The starting design is an 88-residue minibinder against an SCP2 sterol-binding domain-containing protein from Actinomycetes. It rests mainly its third and fourth helices on a largely helical face of the target. Every structure and binding outcome here is a prediction, and nothing has been measured.

Target sequence: MEALGRWGTPLLATGRGDDVFQPRWLTLALPALLRGATAEPPVELGIETDGLRMVLRIDEDGPHVFVRPDDQPETLLIAPPDVVVGFAAGTISPDQAATAGELRGDPDVLRAVFDITSRRHP

Starting binder: SSRRERYLDLAEALAENPSLPDELSDEEIAAAIEVLVEELRQSKVLAEGEKDGKLSFVFQREGRPPRELTVPESSPFASILRALEARQ

The two are predicted to dock like this:
Amino acid sequence: MEALGRWGTPLLATGRGDDVFQPRWLTLALPALLRGATAEPPVELGIETDGLRMVLRIDEDGPHVFVRPDDQPETLLIAPPDVVVGFAAGTISPDQAATAGELRGDPDVLRAVFDITSRRHP
Amino acid sequence: SSRRERYLDLAEALAENPSLPDELSDEEIAAAIEVLVEELRQSKVLAEGEKDGKLSFVFQREGRPPRELTVPESSPFASILRALEARQ
């Protein structure tokens, strides 16, 4: 399945010369999309996309993303990068993200992150 | 504001070439992305197009000239732009 054009194609189903994913970019872009989001108590969501595992943590100081392949939270969203980006931007709902990808663990964690994202105002 | 414009220019370069060289620090890249996201959030998307395998957005912050950003459809920035446009 090709979601959002060819960006969402699971694992290298087709060779694309210009679609090399940069893990560094995503770990920097997700906190920018979530700028202004805070949570108390902290919320953690594991994210796996294109073979990269990371942890999104939102606490009193804001959003943080760590590359942490071995120590993942119980709740893990596995989804193509465009689904992860849309979810972080608040334009893809928890149900849409879980349907387009795979959710392991507690759906309430996914909703909590979405609610924080949807309510942030500068 | 000249710092902001430099970061907008850098963000546009990152969008057009996601393999941008490693000599940039994480802080510089993050600042550029944050400036672009904030600019897009405070802008109205005037037009969206697609040509030659690239996605093009024209956006305008009130009181400023329009800017155009063109990215490959396969770029991670295409997802950011689509997501931010959908919020409008």

On binder helix 3, Ile29, Ile33 and Glu34 cover target Leu28, Ala29 and Ala32. Helix 4 runs from target Trp25 past Val85 to Thr91, while binder Asp22, Leu24 and Asp26 make polar contacts with target Arg24. Each variant is compared with the parent, the best design so far.

The first mutation, Ile33→Lys, replaces a side chain lying against target Leu28 and Ala29. Predicted affinity falls sharply. No reliable pose emerges, probably because a charge is costly to bury on this nonpolar patch.

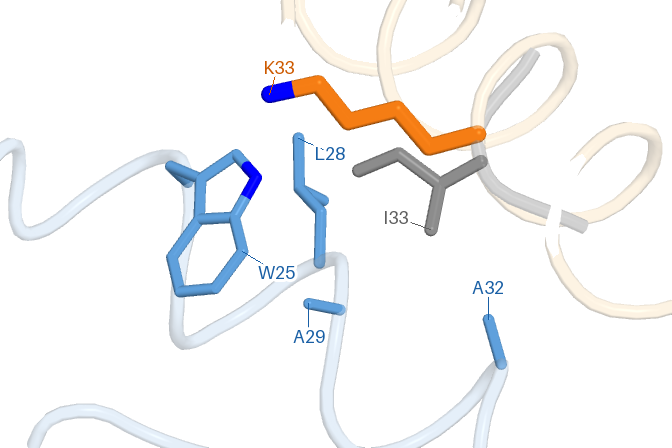
Ile33→Lys laid onto the parent's pose, with the old side chain gray, the new one orange, and target Trp25, Leu28, Ala29 and Ala32 blue. Here and below, any dashes link polar atoms that lie close in one sampled model; a bond that most other predictions lack is treated as absent in the text.

Ile33→Trp offers the same patch a large aromatic ring. This variant is also a far poorer predicted binder. Its placement is uncertain, suggesting that shape matters here as well as hydrophobicity.

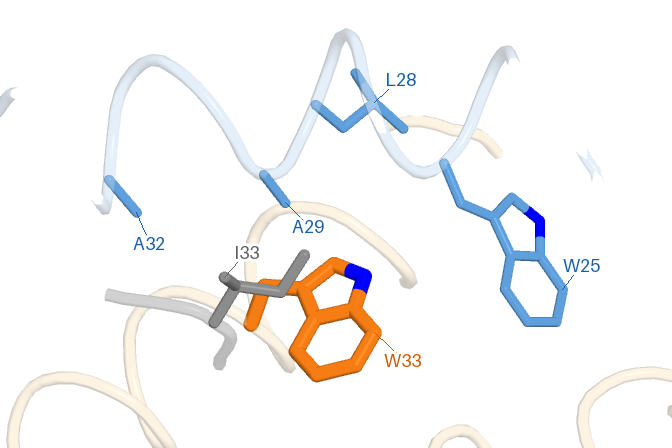
Ile33→Trp beside target Trp25, Leu28, Ala29 and Ala32.

Glu34→Leu and Phe77→Tyr together alter residues that touch target Ala32 and Trp25, respectively. Predicted affinity decreases greatly. Without a dependable pose, the lost charge and the added hydroxyl both remain possible causes.

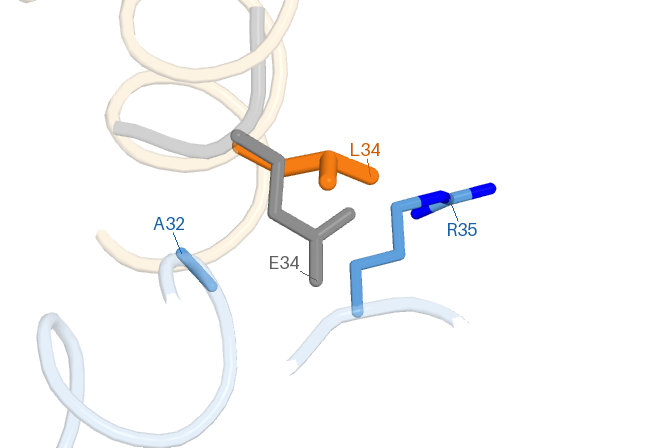
Glu34→Leu laid onto the parent's pose, near target Ala32 and Arg35.

Ser79→Leu changes a small polar residue on helix 4 that meets target Asp82 and Val85. Predicted affinity rises substantially, and this variant becomes the parent. Leucine keeps both contacts and adds target Trp25 and Pro81, plausibly burying surface that serine cannot reach. The pose shifts: binder Pro21 and Arg87 gain hydrogen bonds to target Arg24 and His121, respectively, while binder Asp22 loses its salt bridge and Phe77 loosens from target Trp25.

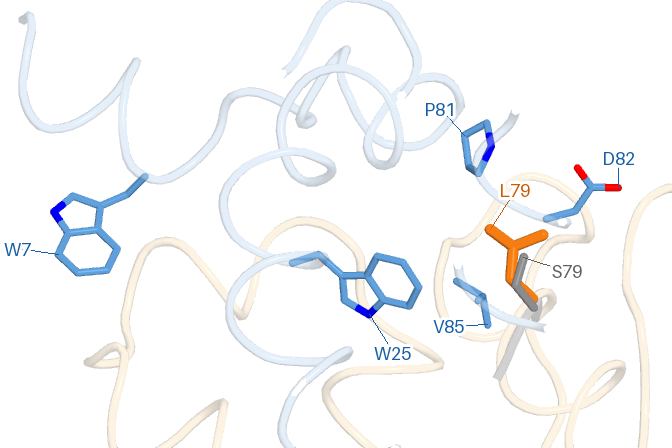
Ser79→Leu among target Trp25, Pro81, Asp82 and Val85.

Ile80→Val shortens the neighboring residue, which now leans on target Trp25. The variant is predicted to bind more weakly. Valine only grazes target Leu33 and Val85, and both newly gained hydrogen bonds disappear, so isoleucine's extra carbon may help seat helix 4.

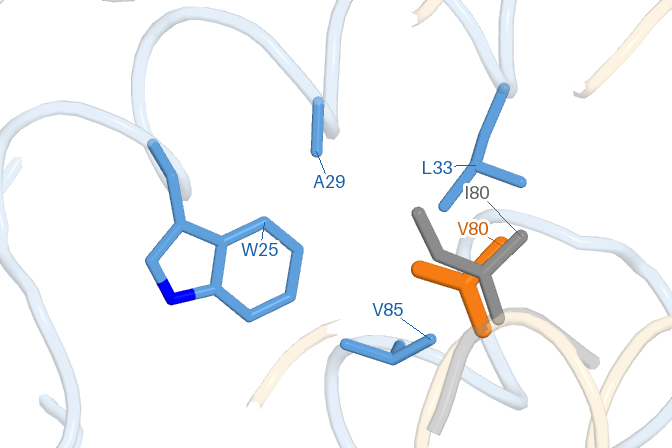
Ile80→Val with target Trp25, Ala29, Leu33 and Val85.

Ile33→Lys returns alongside Leu79→Phe. In this parent, Ile33 covers target Leu28, Ala29 and Ala32, and Leu79 spans target Trp25, Pro81, Asp82 and Val85. Predicted affinity falls steeply, and the complex cannot be modelled confidently. Lysine's earlier effect could account for this, leaving phenylalanine's own effect unknown.

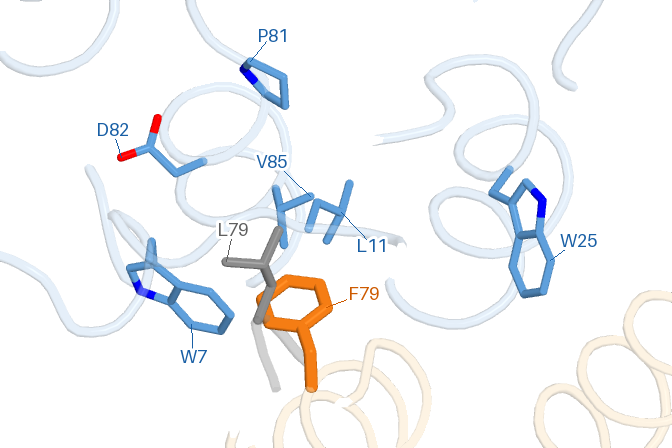
Leu79→Phe near target Trp7, Trp25, Pro81, Asp82 and Val85.

Ala83→Leu enlarges a helix 4 residue that brushes target Val85, Gly86, Ala89 and Thr91. The result is a much poorer predicted binder. Leucine reaches target Trp7, Ala89 and Thr91, but the binder moves, separating its Leu79 from target Pro81 and breaking its Arg87 bond to target His121. The extra bulk probably pushes the helix out of place.

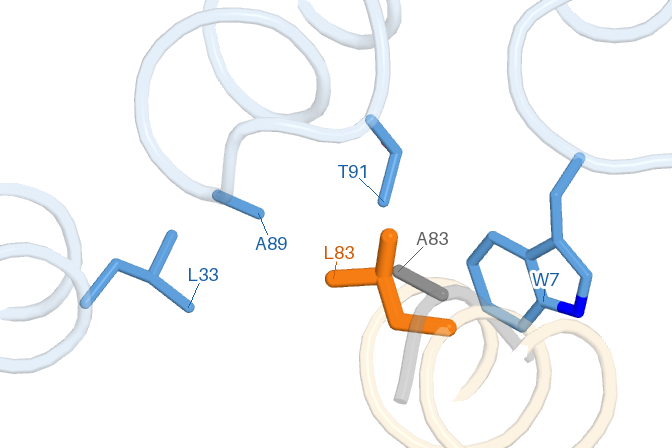
Ala83→Leu with the parent laid onto the new pose, near target Trp7, Ala89 and Thr91.

Ile33→Phe and Arg87→Val change the contact over target Leu28, Ala29 and Ala32 and the link to target Thr91 and His121. Predicted affinity decreases markedly. In a shifted pose, phenylalanine trades target Ala32 for Trp25, while valine retains target Thr91 but loses the hydrogen bond. Either mutation could be responsible.

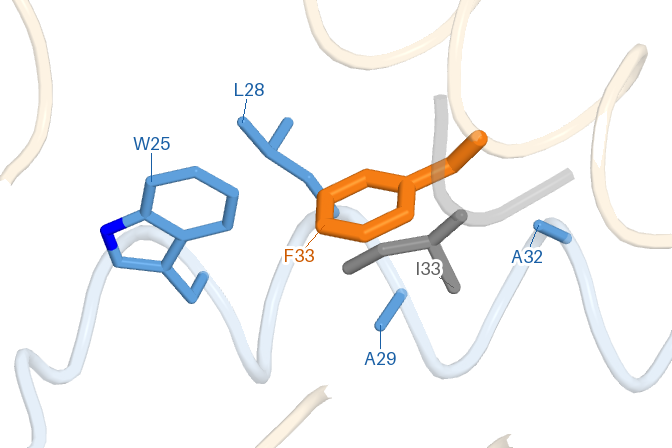
Ile33→Phe against target Trp25, Leu28, Ala29 and Ala32.

Phe77→Val removes a ring that only skims target Trp25. Predicted affinity falls. Valine does settle against the tryptophan, but the binder repositions, losing the contacts of its Asp26 with target Leu28 and its Ile33 with target Ala32, along with its Pro21 hydrogen bond. The ring may help set the binding angle.

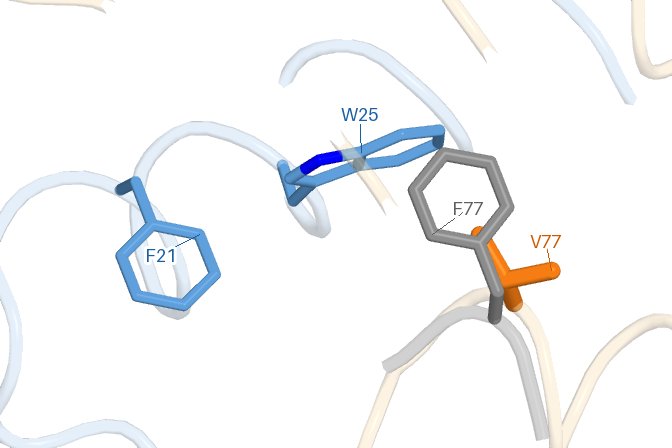
Phe77→Val near target Phe21 and Trp25.

Ile33→Ser puts a small polar group where isoleucine covers target Leu28, Ala29 and Ala32. This variant is predicted to bind far more weakly. Serine keeps only target Ala29, the pose changes, and binder Arg41 lets go of target His121. The patch seems to need more nonpolar surface than serine supplies.

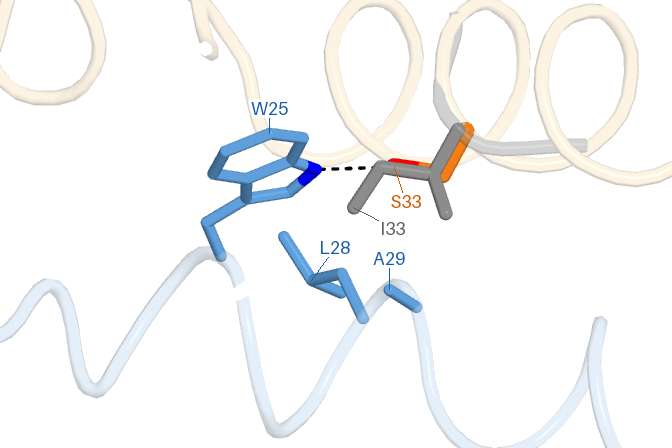
Ile33→Ser with the parent laid onto the new pose, beside target Trp25, Leu28 and Ala29.

Ile33→Met and Leu79→Val reshape the side chains over the target's Leu28 and Pro81 patches while keeping both nonpolar. Predicted affinity decreases sharply. The binder shifts, with methionine touching only target Ala29 and valine only target Asp82 and Val85. Reduced packing is a likely cause, though the two effects cannot be separated.

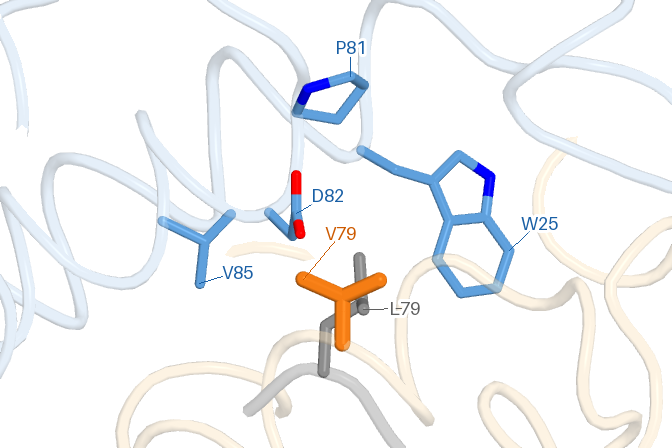
Leu79→Val with target Trp25, Pro81, Asp82 and Val85.

Asp26→Asn and Arg41→Tyr remove two charges from helix 3. The aspartate forms a salt bridge with target Arg24 and touches Leu28, and the arginine hydrogen-bonds to the target's His121 and Leu33 backbone. The variant is a poorer predicted binder. Asparagine reduces the salt bridge to a hydrogen bond, and tyrosine keeps the backbone bond but merely rests against target Arg120 and His121. Weaker polar pairing at either site could explain the loss.

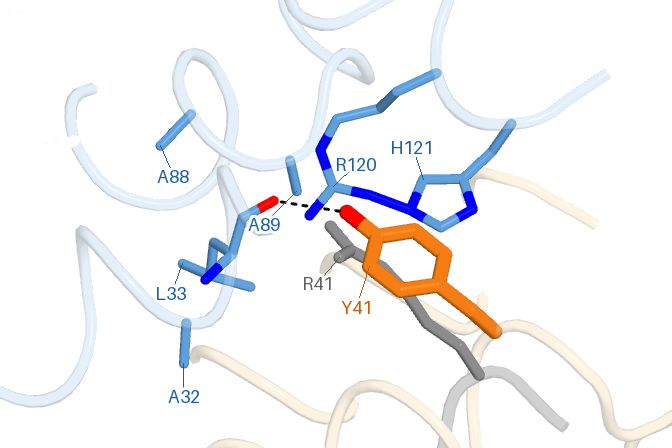
Arg41→Tyr near target Leu33, Ala89, Arg120 and His121.

Glu16→Gln in helix 1 and Lys44→Arg in the first strand alter residues with no persistent target contact. Predicted affinity increases, and both mutations are carried forward. Neither new residue engages the target, and a salt bridge between binder Glu34 and target Arg35 is lost, so the contacts do not explain the gain.

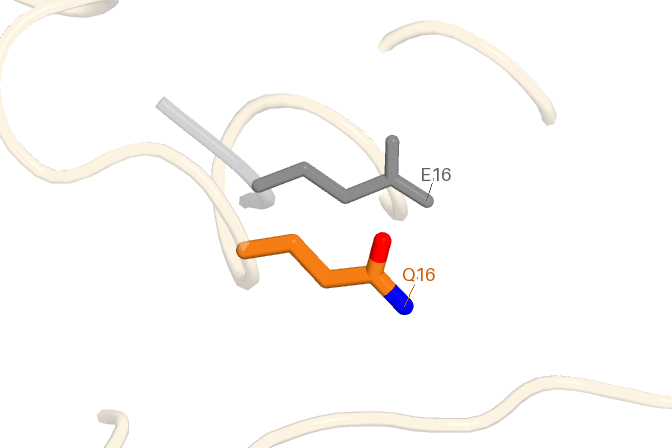
Glu16→Gln, with no target residue close enough to draw.

Ser74→Ala changes a loop residue with no lasting target contact, and Ala83→Lys replaces the alanine that brushes the target around Gly86. Predicted affinity falls a long way. Lysine lies along target Asp82, Val85 and Gly86. Crowding would fit the earlier leucine result here, although the loop mutation may contribute.

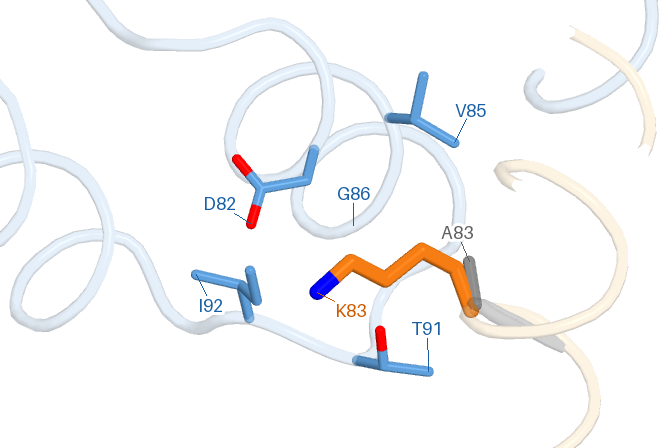
Ala83→Lys with the parent laid onto the new pose, near target Asp82, Val85 and Gly86.

Ile29→Arg replaces a contact with target Leu28, while Arg87→Leu replaces contacts with target Thr91 and His121. The pair makes a much poorer predicted binder. The new arginine still meets target Leu28, but leucine scarcely reaches target Ala89, Gly90 and Thr91. As the pose moves, binder Pro21 and Leu24 lose their backbone bonds to target Arg24, suggesting that both ends of the interface are disturbed.

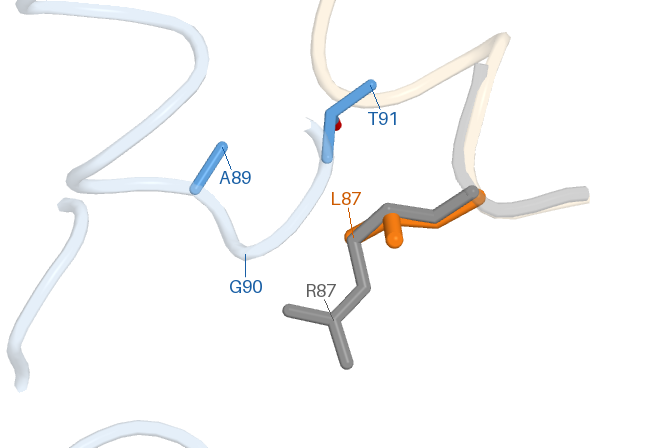
Arg87→Leu with the parent laid onto the new pose, beside target Ala89, Gly90 and Thr91.

Leu79→Asp and Ile80→Lys introduce charges where leucine covers target Pro81, Asp82 and Val85 and isoleucine meets target Trp25. The variant is predicted to bind much more weakly, with no trustworthy pose. Lost hydrophobic packing is a likely cause, perhaps compounded by repulsion between the new aspartate and target Asp82.

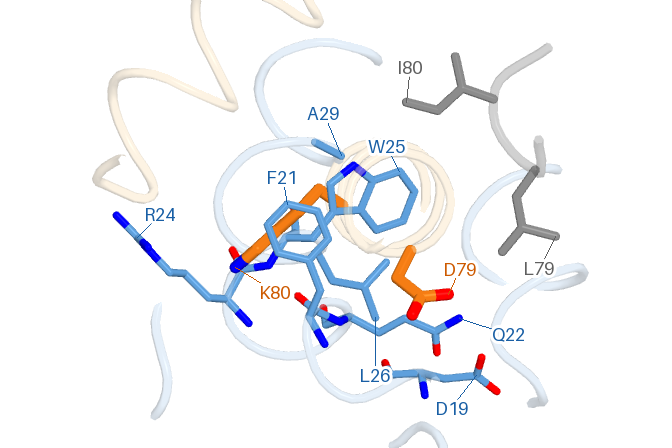
Leu79→Asp and Ile80→Lys laid onto the parent's pose, with target residues including Phe21, Arg24, Trp25 and Ala29.

Leu84→Val trims a helix 4 residue in light contact with target Leu33 and Ala89. Predicted affinity is essentially unchanged, and the parent stays. Valine still grazes target Leu33, and binder Leu20 gains a backbone bond to target Gln22. There seems to be little packing to lose at this position.

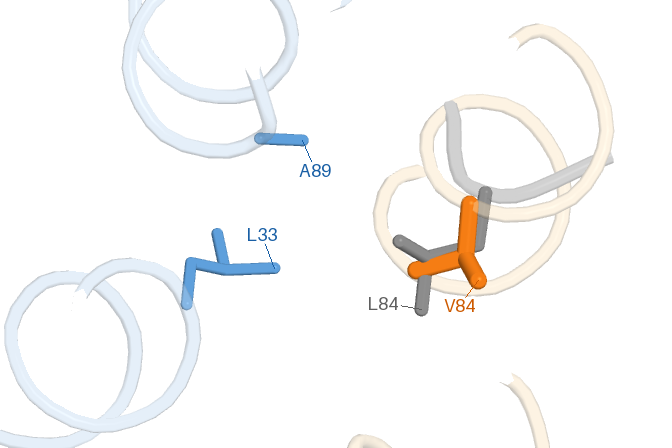
Leu84→Val near target Leu33 and Ala89.

Pro18→Lys and Pro21→Met replace two prolines in helix 2, the first without a steady target contact and the second bonded through its backbone to target Arg24. This variant is predicted to bind more tightly and becomes the parent. Methionine keeps the bond and lies against target Arg24 and Trp25, while lysine just brushes target Gln22. Binder Ile33 also gains target Trp25, and binder Arg41 bonds to the target's Ala89 backbone. Methionine's packing is a plausible reason, but neither mutation is tested alone.

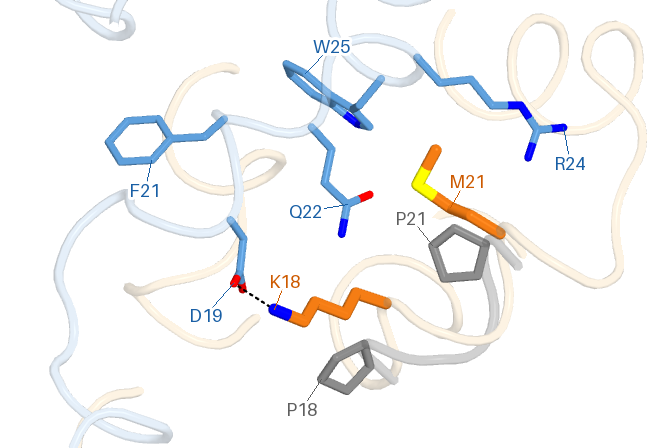
Pro21→Met and Pro18→Lys beside target Gln22, Arg24 and Trp25.

That variant is the best overall, carrying Glu16→Gln, Pro18→Lys, Pro21→Met, Lys44→Arg and Ser79→Leu. It is a far better predicted binder than the starting design, and its interface is modelled confidently.

Final binder: SSRRERYLDLAEALAQNKSLMDELSDEEIAAAIEVLVEELRQSRVLAEGEKDGKLSFVFQREGRPPRELTVPESSPFALILRALEARQ

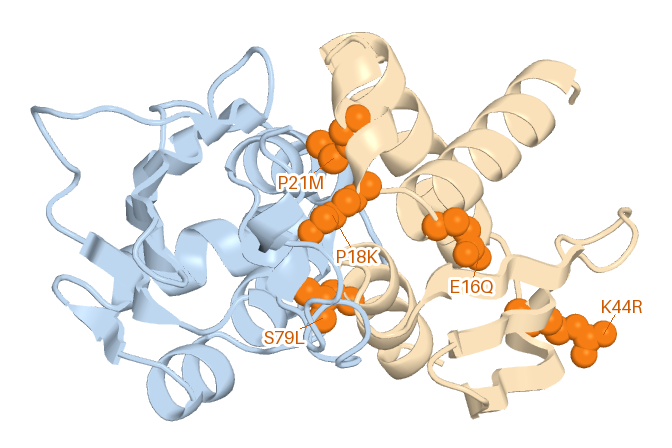
The final complex, with the target pale blue, the binder pale orange and side chains that differ from the start as orange spheres.

The predictions favor a closely fitted hydrophobic center. Binder position 33 does best as isoleucine, over target Trp25, Leu28, Ala29 and Ala32, and position 79 as leucine, over target Pro81, Asp82 and Val85. Around target Trp25, binder Phe77 and Ile80 are each preferred to valine, and methionine at position 21 may add useful cover.

At the edges, the favored designs hold target Arg24 with a salt bridge from binder Asp26 and backbone bonds from positions 21 and 24. They also keep binder Ile29 on target Leu28, binder Arg41 at target His121 and binder Arg87 at target Thr91, although the evidence for all these side chains comes from paired mutations. The predictions argue against charge in the hydrophobic center, a much larger or smaller residue at position 33, and bulk in place of binder Ala83.